The surface covered by this nanobody lay on an antibiotic biosynthesis monooxygenase from Pseudomonas. It took in the end of a helix, the turn and strand that followed, a nearby loop leucine and a glycine-rich stretch near the N-terminus.

Target sequence: MSRQVKGRFGLGKLLLIQATAQQTATLHEQLLAAATATLRLPGCMVCQLHASRRSARHWIMRFEWLDQQALQLSIDKVLEPLLQQLFDSGALSALQVFGGPDAFPPADVLDDVEPI

Starting nanobody: QVQLQESGGGLVQAGGSLRLSCAGSGRNVTIYFAAWFRQAPGKEREFVSSINLEYGILVYRDSVKGRFTIARDNAANAVYLQMNSLKPEDTAVYYCAAAFPGDDSVYWGQGTQVTVSS

This is the structural model for those sequences.
């Protein structure tokens, strides 16, 4: 048996977020604040916010977490409260979640976004 | 192959200090994220501290804020955890986890024992 623990893949997720309202600086700022807050939680290694080239109403948030516990903590402390607030206010028209190496969005969706 | 080696554990009296180190070997790449966890007998593993060098963010478990400091040692290409004002409650096996650029894996060390006597 090896004395060293083998490397384990981190947990990656993509959130595709679509707003109900035409372009809003408030929603952009809320998503940016959420990205910052998530990065300050235990075990969040990457959080990036990307805006759509074609529509001011679309964003992708890309996350990488150390493990499942870190992912769940981000959901509980930041992401679920934010998404519930956005849903309750009517700001959110669609949310798609993609995870793991084999669960990326279609290539044409990725080509529609740019890093902020 | 990447291997992580923790060092610096030992026995110390309450109020004392220890410095743990976590260094990668086998590849010459800079750690971009590292975290310390600890596990005492009969308890679940718990987060202690992390450093995210891409974003410049340090995170600490509340119970260690002000006593522990995580930092990068650029000369040694390693991450260390300076532990001051140690308490018996800090007794545990400490593990480091690290991530490297261009590698999707998170690597874990074998652990180093820290024992704080009253």
């Amino acid at each position: 048996m090896s004395r060293q623990v083998k490397g384990r893949f981190g947990l990656g997720k993509l959130l595709l977020i679509q707003a109900t309202a035409q372009q809003t600086a408030t929603l952009h700022e809320q998503l940016l604040a959420a990205a910052t807050a998530t990065l300050r939680l235990p075990g969040c290694m990457v959080c990036q916010l990307h805006a759509s080239r074609r529509s001011a109403r679309h964003w992708i948030m890309r996350f990488e977490w150390l493990d499942q516990q870190a992912l769940q903590l981000s959901i509980d402390k930041v992401l679920e409260p934010l998404l519930q607030q956005l849903f309750d206010s009517g700001a959110l028209s669609a949310l798609q979640v993609f995870g793991g190496p084999d669960a990326f969005p279609p290539a044409d969706v990725l080509d529609d976004v740019e890093p902020i | 192959q990447v291997q992580l080696q923790e060092s610096g554990g030992g026995l110390v009296q309450a109020g004392g200090s220890l410095r743990l180190s976590c260094a990668g070997s086998g590849r010459n790449v800079t750690i971009y994220f590292a975290a310390w966890f600890r596990q005492a007998p009969g308890k679940e593993r718990e987060f202690v501290s992390s450093i995210n060098l891409e974003y410049g963010i340090l995170v600490y478990r509340d119970s260690v804020k002000g006593r522990f400091t995580i930092a990068r040692d650029n000369a040694a290409n390693a991450v260390y955890l300076q532990m001051n004002s140690l308490k018996p409650e800090d007794t545990a096996v400490y593990y480091c986890a690290a991530a490297f650029p261009g590698d999707d894996s998170v690597y874990w060390g074998q652990g180093t024992q820290v024992t704080v006597s009253s």

Every structure and outcome here was computed, and nothing was measured in a lab. Numbering runs sequentially along each chain and follows no antibody scheme.

The binder's CDR1 and CDR2 loops met the target between L39 and C47, while CDR3 ran along target G7 to F9 and joined framework residues around target L66. Each mutant was built from and compared with the reference, meaning the best design so far.

## Mutant 1: F33W

F33W enlarged a CDR1 ring that rested against target G43 and M45. According to the prediction, it made the binder far worse at holding the target. No reliable complex emerged, perhaps because the indole was too bulky to sit against this turn.

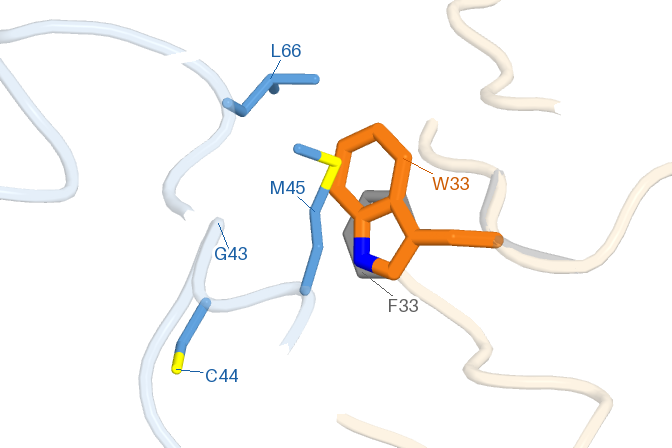
F33W overlaid on the reference pose, with the old side chain gray, the new one orange, and target G43, C44, M45 and L66 blue. Only one of the repeated predictions is pictured each time, with dashes for its possible hydrogen bonds; the text follows the consensus of the predictions, so the two can differ.

## Mutant 2: F33V and I57G

F33V replaced the same ring with a small branched group, and I57G removed a CDR2 side chain lying against target L39 and R40. This mutant was predicted to bind far less tightly than the reference, and its placement was uncertain. Both changes removed nonpolar surface, so either could have been responsible.

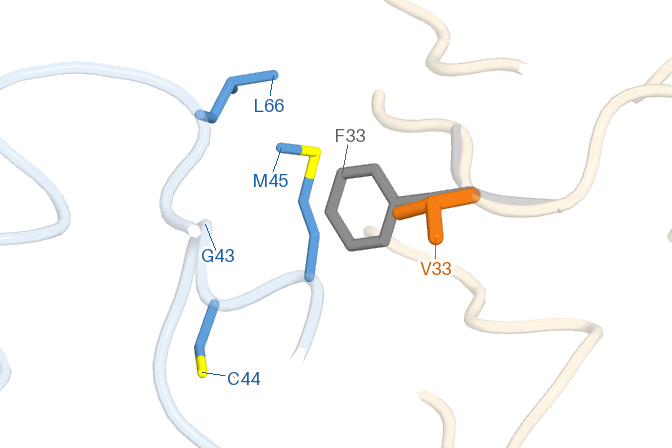
F33V overlaid on the reference pose near target G43 and M45.

## Mutant 3: N52A and V59K

In CDR2, N52A removed a hydrogen bond to the backbone of target M45, while V59K put a positive charge where valine touched target R40 and P42. The pair was a large loss for predicted binding and gave no dependable pose. The missing bond, repulsion from target R40, or both might explain it.

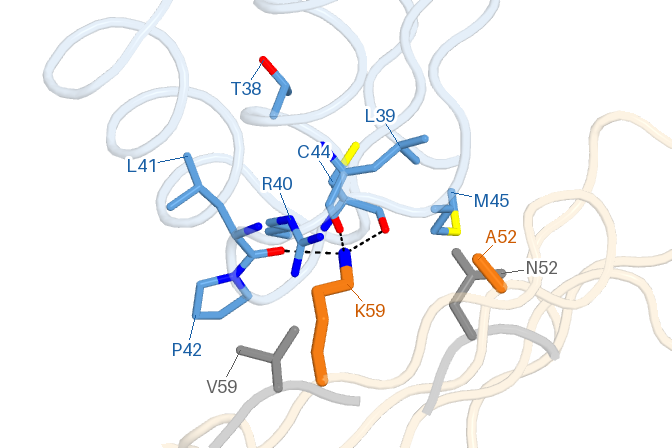
N52A and V59K near target R40, P42 and M45.

## Mutant 4: S105D

S105D put a carboxylate on a CDR3 residue that sat against target G7. The modelled hold on the target became far weaker, with no clear binding arrangement. Close to the target's backbone, aspartate may have lacked room or water for its charge.

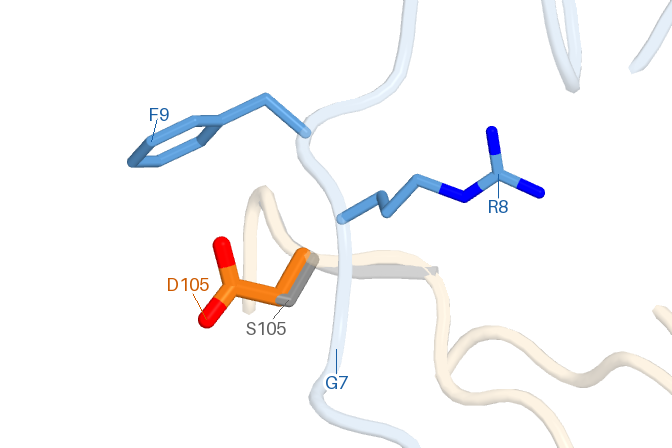
S105D beside target G7, R8 and F9.

## Mutant 5: A97D

A97D changed an alanine at the base of CDR3 that only grazed target L66. The mutant was expected to bind much less tightly and could not be placed reliably. Burying a charge beside a leucine is costly, which may be why such a slight contact mattered.

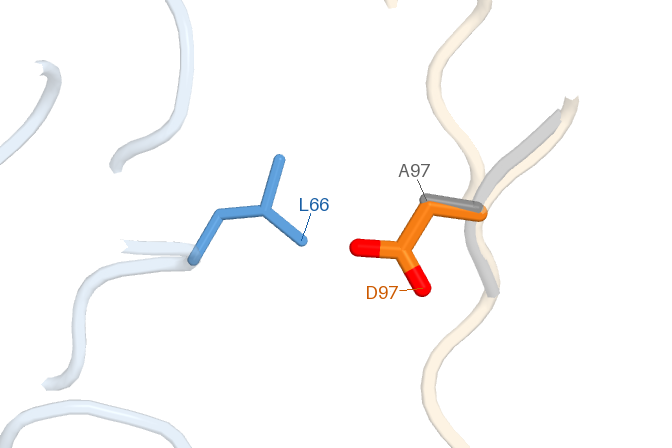
A97D overlaid on the reference pose near target L66.

## Mutant 6: E54L

E54L replaced a CDR2 glutamate that had no lasting contact with the target. It was a gain for predicted binding, and this mutant became the reference. The leucine brushed target M45 and V46, nonpolar neighbours that probably suited it better than they suited a charge, although such light contact offered only a partial explanation.

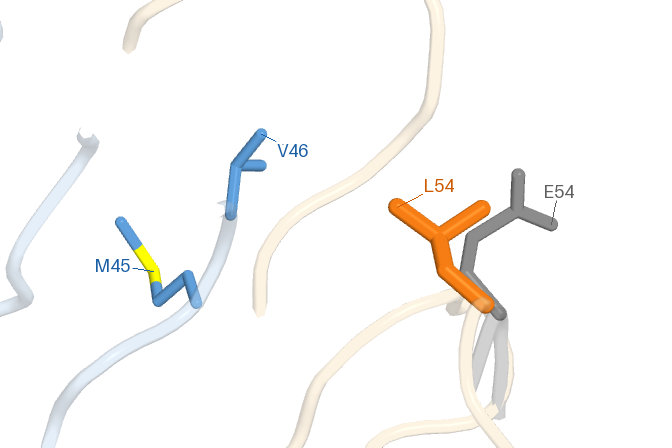
E54L beside target M45 and V46.

## Mutant 7: Y32E and V106G

Y32E replaced a CDR1 tyrosine that lightly touched target M45 and V46, and V106G removed a CDR3 side chain nestled against target M45 and L66. By the prediction, the pair left the binder far worse at holding on, without a trustworthy pose. A new charge, lost packing or a floppier CDR3 could each have contributed.

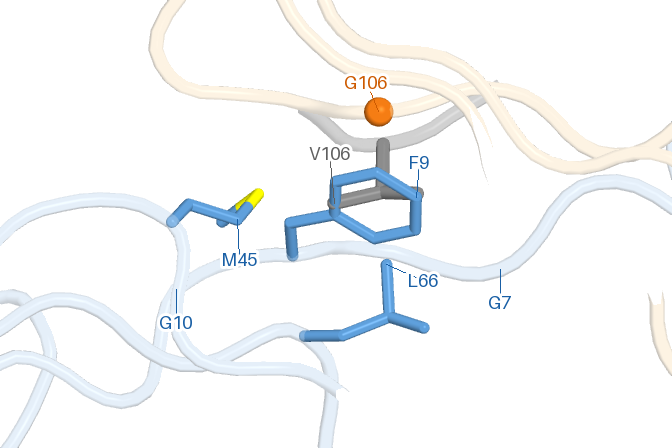
V106G near target G7, M45 and L66.

## Mutant 8: Y32V

Y32V changed only the tyrosine at the edge of target M45 and V46. Computed binding was far weaker than the reference's. Valine made no consistent target contact, but losing so light a touch hardly explained the drop. The ring may also have helped shape the binder's loops.

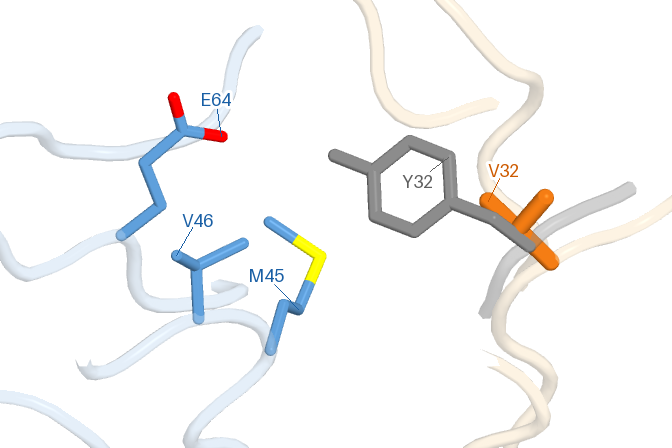
Y32V near target M45, V46 and E64.

## Mutant 9: Y55N

Y55N shortened a CDR2 tyrosine that lay against target L39 and V46 and hydrogen-bonded to the backbone of target C47. The change was a heavy loss for predicted binding. Asparagine only skimmed target L39 and was probably too short to reach the strand. Elsewhere, binder F33 gained contact with target C44, and binder R45 came near the like-charged target R8.

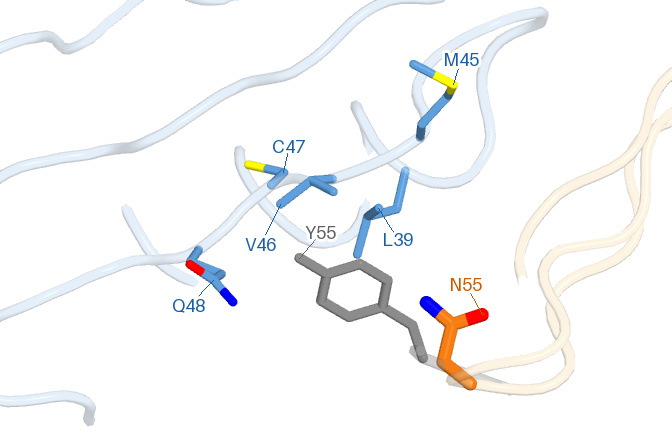
Y55N near target L39, V46 and C47.

## Mutant 10: N52S

N52S put a smaller polar group in place of the amide bonded to the backbone of target M45. The prediction showed a much poorer hold on the target. Serine kept no stable contact, presumably falling short of the backbone, and binder R45 again approached target R8.

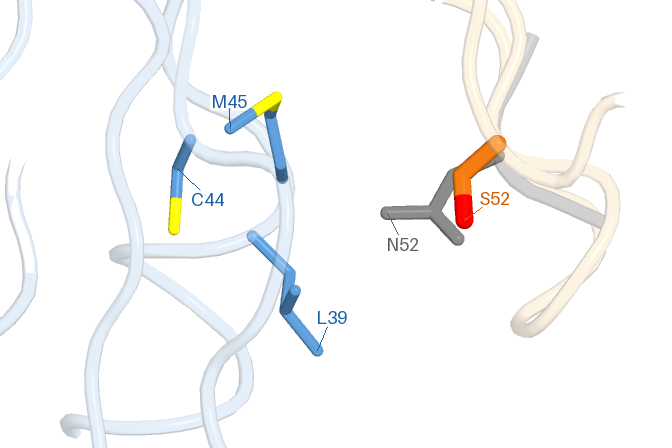
N52S near target L39, C44 and M45.

## Mutant 11: F33Y

F33Y added a hydroxyl to the ring resting on target G43 and M45. This mutant was predicted to bind more tightly and became the reference, with E54L retained. Tyrosine kept both contacts and hydrogen-bonded to the backbone of target G43. It likely helped by reaching a polar partner while preserving a ring shape that already fitted.

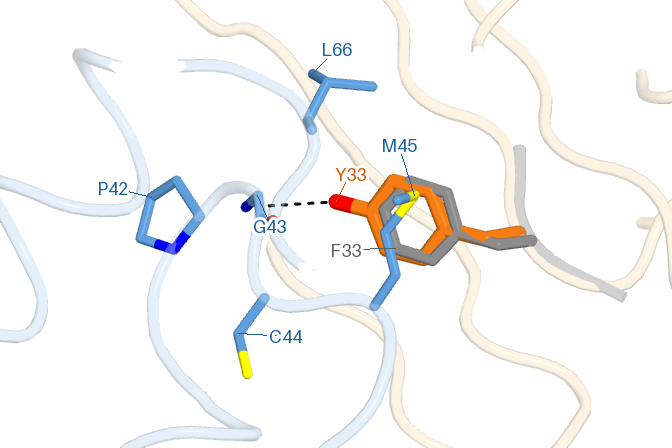
F33Y beside target P42, G43 and M45.

## Mutant 12: V106L

V106L lengthened the side chain touching target M45 and L66. It was a large loss for modelled binding. Leucine kept the L66 contact but lost M45, and binder Y33 no longer rested against target G43. This suggested a snug site where extra length disturbed neighbouring contacts.

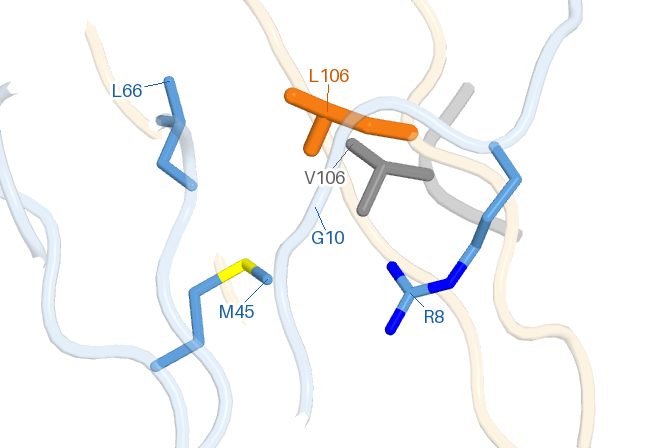
V106L near target R8, M45 and L66.

## Mutant 13: Y33L and I57M

Y33L removed the ring that touched target G43 and M45 and its bond to the G43 backbone. I57M put a flexible chain at a position that had started out against target L39 and R40. Together they made the predicted hold far worse, leaving no credible pose. Losing the tyrosine was a plausible cause, but the two effects could not be separated.

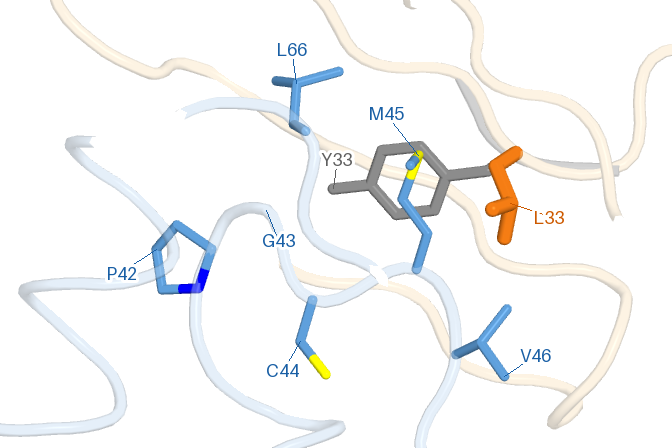
Y33L overlaid on the reference pose near target G43 and M45.

## Mutant 14: L58T and D104S

L58T changed a CDR2 residue with no regular target contact. D104S changed a CDR3 aspartate that leaned on target F9 and shared a backbone hydrogen bond with target G10. The mutant was computed to bind more tightly, and both changes joined the reference.

Binder T58 still made no lasting contact, while S104 kept the backbone bond but lost the contact with target F9. Removing a charge near that ring may have helped, though the contacts did not explain the gain and neither change was tested alone.

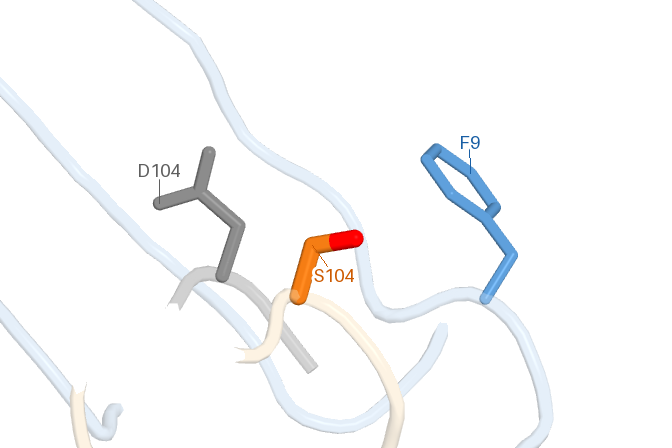
D104S beside target F9.

## Mutant 15: Y55T

Y55T removed the ring lying across target L39 and V46, along with its bond to target C47. This was a loss for predicted binding. Threonine only brushed target L39 and, like asparagine, seemed to lack the reach to do tyrosine's work.

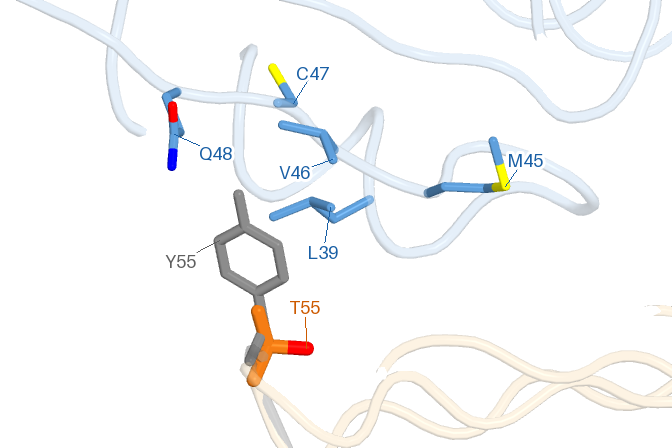
Y55T near target L39, V46 and C47.

## Mutant 16: N52V

N52V exchanged the amide bonded to target M45 for a nonpolar group of similar size. According to the prediction, the binder held on far less well. Valine made only glancing contact with target L39, C44 and M45, and binder Y55 lost its packing against target V46. Size alone apparently could not replace the hydrogen bond.

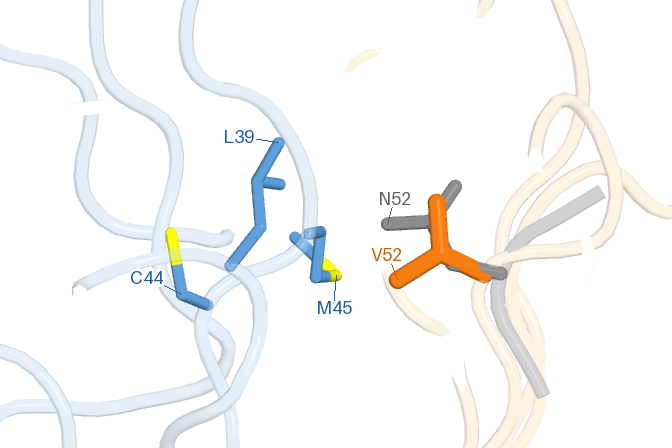
N52V near target L39, C44 and M45.

## Mutant 17: N52R

N52R put a long, charged side chain where asparagine met the backbone of target M45. Expected binding fell far below the reference's, and no convincing complex formed. Arginine can donate hydrogen bonds, but it was probably too long for this space.

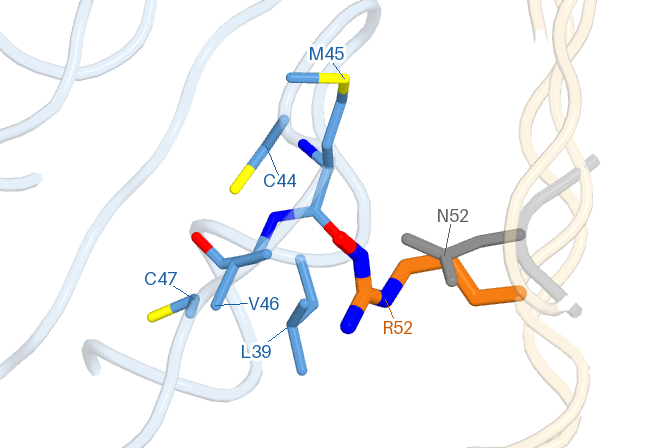
N52R near target L39, M45 and C47.

## The final design and the target's preferences

The best design was mutant 14, which carried F33Y, E54L, L58T and D104S. It was predicted to bind far better than the starting nanobody, and its interface was modelled with confidence.

Final nanobody: QVQLQESGGGLVQAGGSLRLSCAGSGRNVTIYYAAWFRQAPGKEREFVSSINLLYGITVYRDSVKGRFTIARDNAANAVYLQMNSLKPEDTAVYYCAAAFPGDSSVYWGQGTQVTVSS

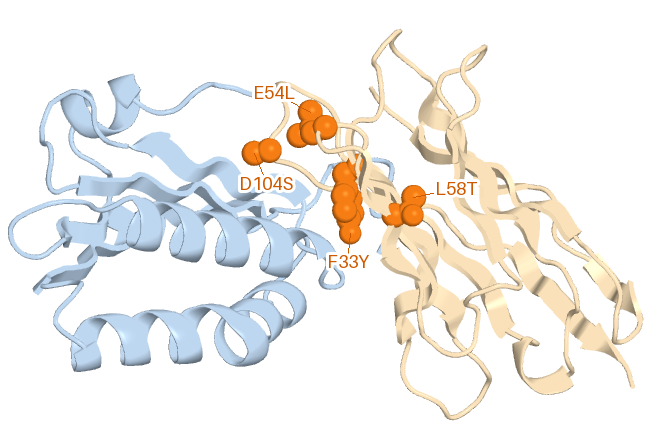
The final complex, with the target pale blue, the binder pale orange and the side chains changed from the start as orange spheres.

The predictions favored a binder that hydrogen-bonded to the target's backbone while covering the nonpolar side chains nearby. Binder Y33, N52 and Y55 supplied those bonds, to target G43, M45 and C47 respectively. That called for hydroxyl-bearing rings at positions 33 and 55 and a short amide at 52.

Around this core, the predictions favored tyrosine at binder position 32, which ended up against target V46 and I116, and a compact valine at 106, against target M45 and L66. Framework F37 and W108 also covered target L66, while binder I57 and V59 met the helix. Small, uncharged residues suited binder positions 97 and 105, and leucine suited 54. Serine at 104 and threonine at 58 were supported only as a pair.

The changes to avoid, by these predictions, were a negative charge at binder position 97 or 105, extra bulk such as tryptophan at 33 or leucine at 106, a shorter side chain at 32 or 55, and loss of the amide at 52.